The target is an acyl-CoA thioesterase: MTLREQEIQRRTELSVTRVTKAVFPSTTNHHNTLFGGTALAWMDEVSFIAATRFCRLPLVTVSTDRIDFNHPIAAGSIVELVGRVVKVGNTSLKVEVEVFVESMSCDGREKAIHGLFSFVAIDDDKRPVPVLPGFAT

The starting design is an 84-residue helical minibinder: GPSLEERYYNNLKENIGRLRAFVEAMRKGPFTGKDINKSMSASMVVAILHMLIKRLKKVVGSVSPETERAMREAEAVIAEHDAQ

Folding the sequences together gives this model.
């Protein structure tokens, strides 16, 4: 395992980000389920925090992929969002965000939403820079 | 690697295609339980398109004519979706 790979593993473990939220009626549509835009905003925030914890550089989100609702998320639900870095390029990161709905009646939970958020590290002129300066790719 | 504008443009075009496919599917059939999940997924794609347009303006600023056309295309597909 290279020094770069060791550092990636270390930072990935330390940057996992978990956020728990209650779904209030004000964030739900006329079907009593969470607005897609609200869910996206939450996922965007969690992914950005995980990416920032990983590299501590200025970042911009450049893509959002593979977001599907597997289950509607009802008002009154408890959800947990989990963000983790899953891919590290030279100047880019991918963060996977999973949204789980907590069961009210048993110990289980279900994955309701999954998404991938890609970030690019940038300098003051918004030019891409390495995410791990000092580690060869 | 690709420029920031190029990355936003590619993701914009991909999500335009996804939303267009949903709009076409909704025209062709009755609304079912599976369509509720697709409708929720489509509303997230609409949110993604709005976010990408905002980021193109804020992060890139002055965009190519091709990117400008893609932004207008995204707005048109969003409007078509919202009219259903």

The site combines a target helix bearing Leu40 and Asp44 with the strand residues from Val60 to Phe69 and a nearby loop. The binder meets it with its first two helices. All structures and binding effects here are computed, and none has been tested experimentally. Every mutation is in the binder, and each candidate is made from and compared with the current lead, initially the starting design.

Would Leu4→Glu + Asn15→Ala bind less well than the starting design? Yes, far less well by prediction, and no reliable binding mode emerges. In the first helix, Leu4 rests against target Val60, Val120 and Lys126, while Asn15 only grazes target Thr64. A charge probably suits that largely greasy patch poorly, though the two mutations cannot be separated.

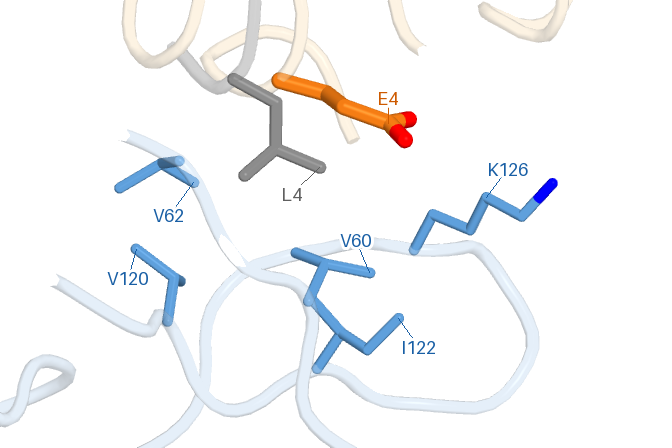
Leu4→Glu, overlaid on the earlier pose near target Val60, Val120 and Lys126, with the old side chain gray, the new one orange and target residues blue. Throughout, dashed lines are the polar contacts of just the one model drawn; the description keeps to bonds found in a majority of the models.

Is there any binding benefit from Leu49→Tyr? Yes, a predicted benefit, and this candidate becomes the current lead. On the second helix, Leu49 has no lasting contact, whereas tyrosine lies against target Ser63 and hydrogen-bonds to the Thr64 backbone. The binder shifts, giving up some first-helix packing while its Ser41 gains a hydrogen bond to the target's Ile67 backbone. Tyrosine's reach and hydroxyl seem well suited to an exposed strand.

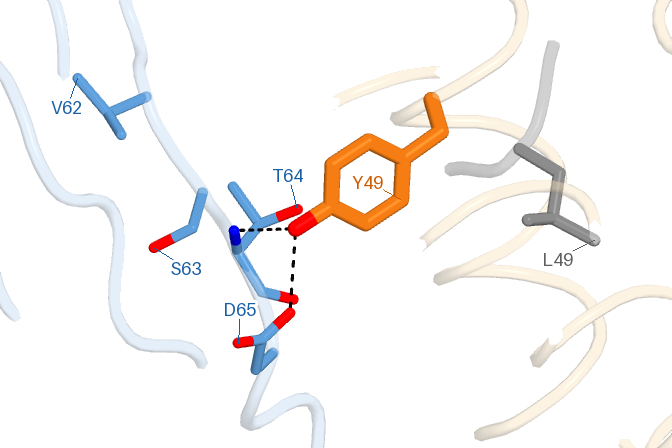
Leu49→Tyr beside target Ser63 and Thr64.

Excuse the basic question, but what does Tyr49→Gly do to affinity? It reduces it, in the model. Glycine cannot reach target Ser63 or Thr64, and the binder shifts, losing the backbone hydrogen bonds made by its Ser41. Renewed first-helix packing apparently does not compensate.

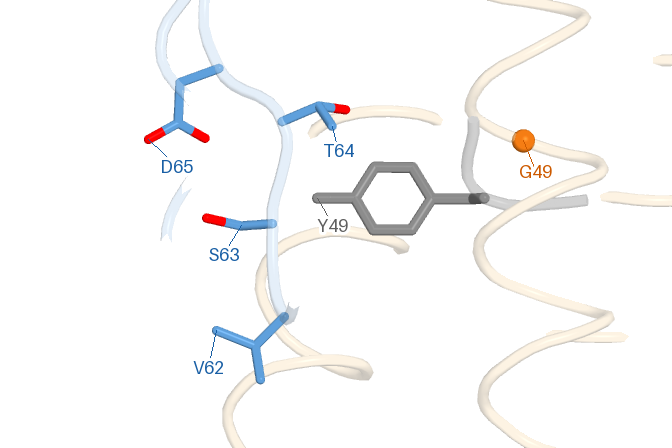
Tyr49→Gly beside target Ser63 and Thr64.

Would Tyr49→Glu bind less well than the current lead? Yes, weaker binding is predicted. Glutamate only brushes target Thr64, replacing neither the ring's packing nor its hydrogen bond. Polarity alone seems insufficient here.

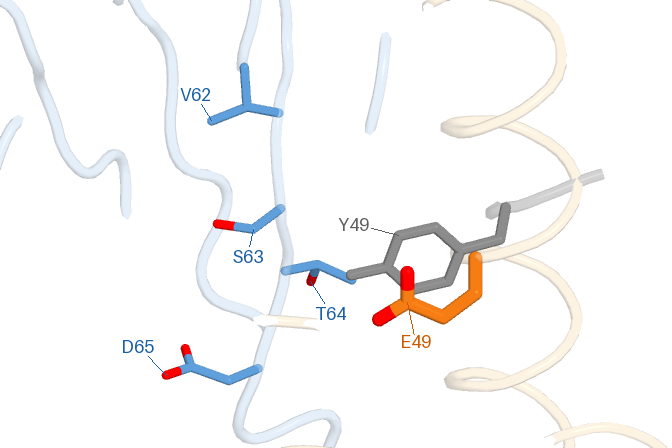
Tyr49→Glu near target Ser63, Thr64 and Asp65.

Does binding gain anything from Met26→Arg + Ala47→Met + Ala76→Glu? Yes, a gain is predicted, and all three are carried forward. Ala47 scarcely meets target Leu40, while methionine reaches target Gly36 and Gly37, whose lack of side chains leaves room for close packing. Binder positions 26 and 76 have no persistent target contact before or after. The new packing is a plausible cause, but no candidate isolates it.

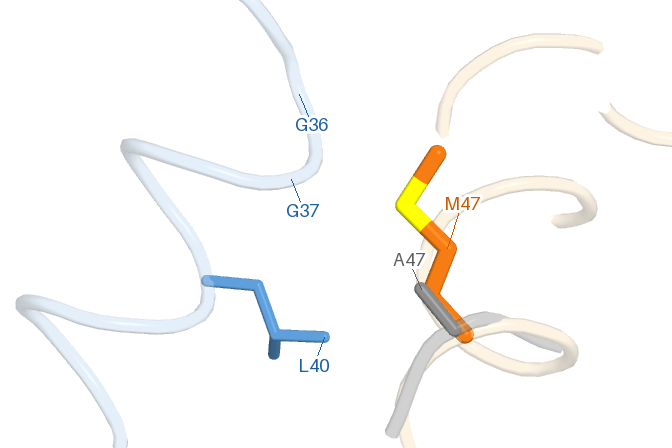
Ala47→Met beside target Gly36, Gly37 and Leu40.

What do Met44→Leu + Arg55→Met do to affinity? They reduce predicted affinity sharply. Binder Met44 nestles among target Ala39, Leu40, Ile67 and Ile113, but the shorter, branched leucine touches just Gly36 and Ile67. Binder Arg55 forms a salt bridge with target Asp44, which neutral methionine cannot keep as it skims Thr61. Either loss could matter.

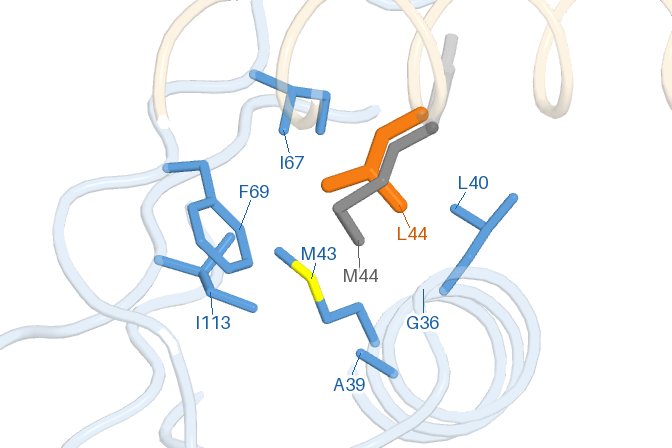
Met44→Leu among target Gly36, Ala39, Leu40, Ile67 and Ile113.

Would Val45→Leu + Tyr49→Ile + Ala83→Leu weaken binding? Yes, the model expects so. The binder shifts, and none of the new side chains holds a contact. Gone are Val45's packing on target Ile67, Tyr49's hold on target Ser63 and Thr64, and Ala83's glancing touch on target His30. The result fits the earlier tyrosine replacements, so it says little about Leu45 itself.

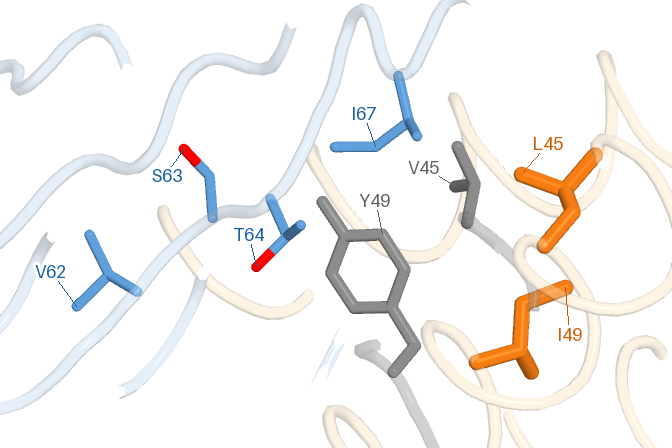
Tyr49→Ile + Val45→Leu near target Ser63, Thr64 and Ile67.

Is there any benefit from Leu52→Tyr? None: it is a large predicted liability. Leucine packs against target Thr61. Tyrosine keeps that contact, adds target Thr64 and Phe117, and hydrogen-bonds to target Asp44, although binder Ser41 loses its bond to the target's Ile67 backbone. The contacts do not readily explain so large a drop.

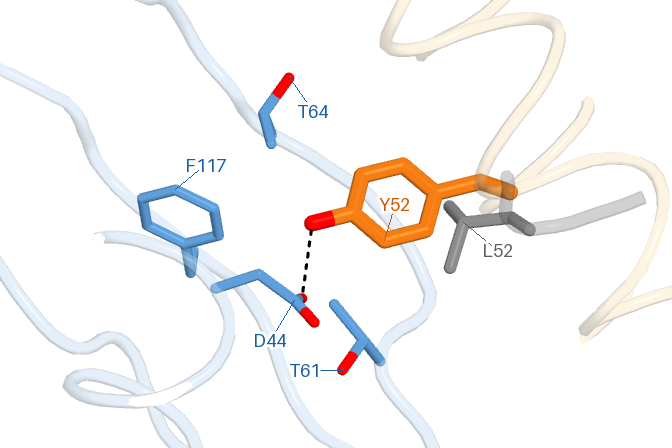
Leu52→Tyr among target Asp44, Thr61, Thr64 and Phe117.

What does Met44→Asp do to affinity? Predicted affinity falls steeply, and the model finds no dependable pose. Methionine occupies the hydrophobic pocket of target Ala39, Leu40, Ile67 and Ile113. Aspartate is probably too short to fill it, and burying its charge would be costly.

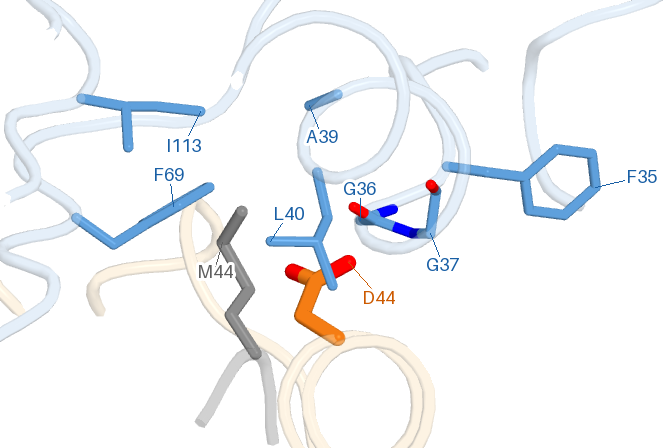
Met44→Asp, overlaid on the earlier pose near target Ala39, Leu40 and Ile113.

Would Arg55→Trp bind less well than the current lead? Yes, according to the prediction. Tryptophan settles against target Val60 but gives up the salt bridge to target Asp44. The added hydrophobic contact seems a poor trade for the charge pair.

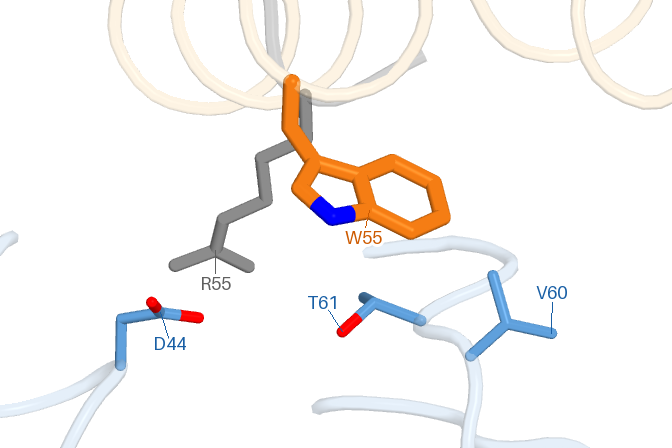
Arg55→Trp near target Asp44, Val60 and Thr61.

Does Asn37→Ile offer any benefit? No, the computed penalty is large. Binder Asn37 touches target Phe69 and Asn70 and hydrogen-bonds to the Asn70 backbone. Isoleucine extends the packing to target His71 and Pro72 but cannot make that bond, and binder Met44 loses touch with target Ile113. This loop appears to prefer a polar partner.

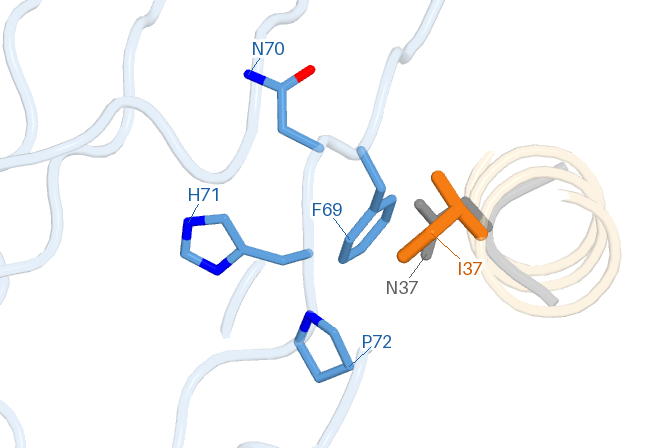
Asn37→Ile beside target Phe69, Asn70, His71 and Pro72.

How do Met47→Arg + Ile48→Val affect affinity? They leave it about the same in the model, so the current lead stays. Arginine keeps methionine's contact with target Gly37 but not Gly36. Valine keeps isoleucine's contacts with target Leu40 and Thr64 but not Ile67. Both positions seem to allow some variation, unless the effects cancel.

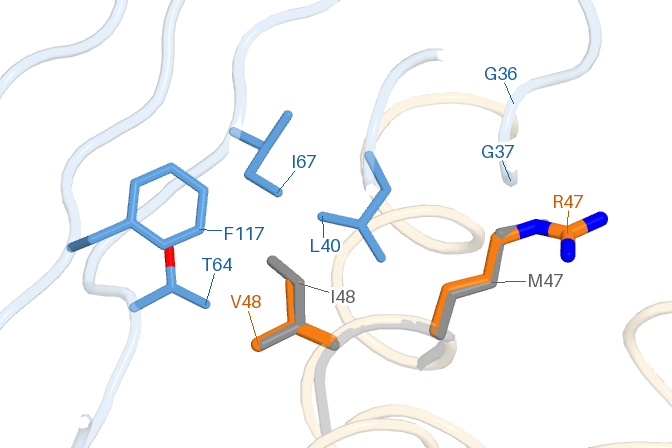
Ile48→Val + Met47→Arg near target Gly36, Gly37, Leu40, Thr64 and Ile67.

Would Arg55→Tyr make a weaker binder? Yes, a much weaker one is predicted. Tyrosine hardly reaches target Asp44, and the salt bridge disappears. Every replacement tried here removes the positive charge, which suggests that the charge matters.

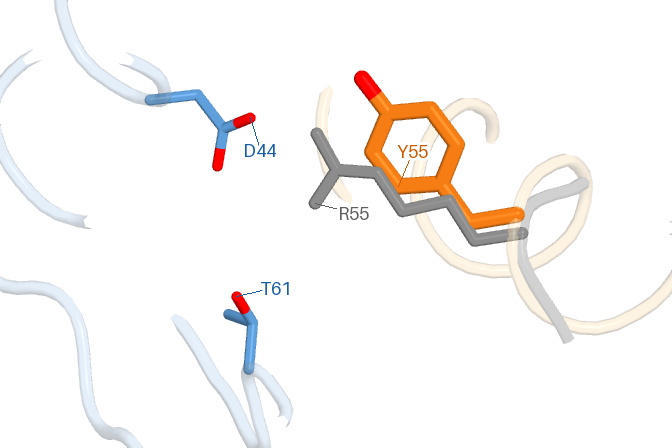
Arg55→Tyr near target Asp44 and Thr61.

Is anything gained from Val45→Phe + Ile48→Glu + Leu52→Asn? No, predicted binding is far worse, with no convincing pose. The original side chains form a hydrophobic stripe over target Leu40, Thr61, Thr64 and Ile67. Adding bulk, charge and polarity together probably disrupts it, but no single mutation can be blamed.

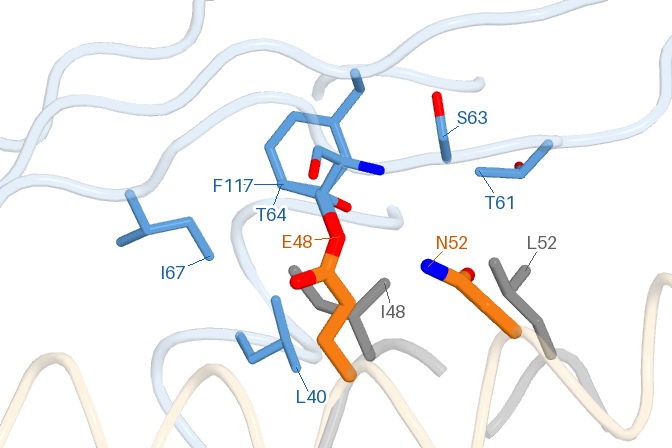
Ile48→Glu + Leu52→Asn near target Leu40, Thr61, Thr64 and Ile67.

And what do Val45→Leu + Ile48→Ala do to affinity? They raise predicted affinity greatly, making this candidate the current lead. Where valine touches only target Ile67, leucine also covers Thr64 and Arg66. Alanine gives up Ile67 but still meets target Leu40 and Thr64, and binder Met44 gains target Gly36. Shrinking one side chain may let its larger neighbor settle in. Leu45 makes no lasting contact in the earlier candidate with Ile48 and Ile49, so its value probably depends on its surroundings.

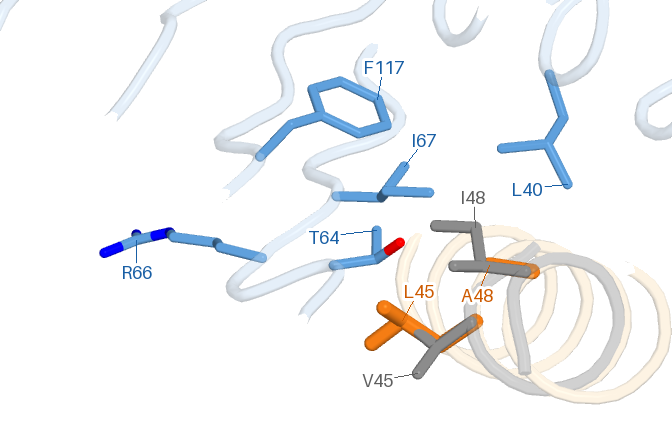
Ile48→Ala + Val45→Leu against target Leu40, Thr64, Arg66 and Ile67.

Would Tyr8→Leu + Asn37→Leu + Met40→Ile bind less well than the current lead? Yes, the prediction is weaker binding. Binder Tyr8 packs against target Val62 and hydrogen-bonds to the Thr61 backbone, whereas leucine merely skims Val62. Leu37 reaches target His71 and Pro72 but forfeits the bond to Asn70. Binder Ile40 touches target Phe69, as methionine does. The lost backbone hydrogen bonds are plausible causes, though their shares are unknown.

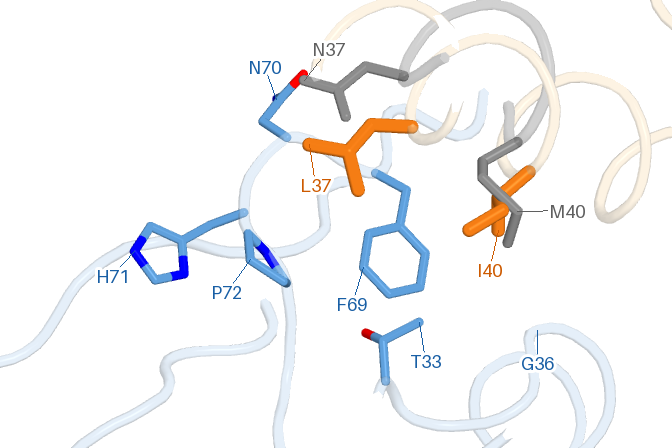
Asn37→Leu + Met40→Ile near target Phe69, Asn70, His71 and Pro72.

The best design overall carries Met26→Arg + Val45→Leu + Ala47→Met + Ile48→Ala + Leu49→Tyr + Ala76→Glu. It is predicted to bind far better than the start, with a confidently modeled interface.

Its sequence is: GPSLEERYYNNLKENIGRLRAFVEARRKGPFTGKDINKSMSASMLVMAYHMLIKRLKKVVGSVSPETERAMREAEEVIAEHDAQ

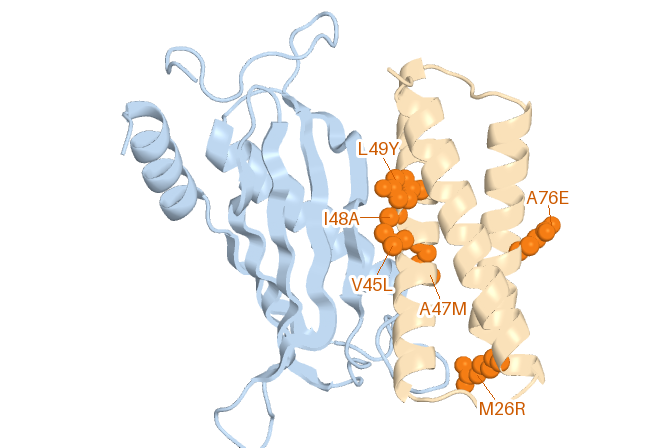
The whole final complex, with the target pale blue, the binder pale orange and the side chains that differ from the start as orange spheres.

For this target, the predictions favor a binder whose second helix combines hydrophobic packing with well-placed polar groups. On that helix, they favor a long, flexible, nonpolar Met44 in the pocket around target Leu40, Ile67 and Ile113, and Leu45 paired with a small Ala48 around target Thr64. Binder Asn37, Ser41 and Tyr49, with Tyr8 on the first helix, supply hydrogen bonds to the target backbone, and a positive Arg55 pairs with target Asp44.

The predictions argue against acidic residues at binder positions 44 and 49 and, less certainly, at 4 and 48. They also disfavor swapping Leu52 for a bulky tyrosine, or trading the hydrogen bonds and salt bridge for extra hydrophobic contact.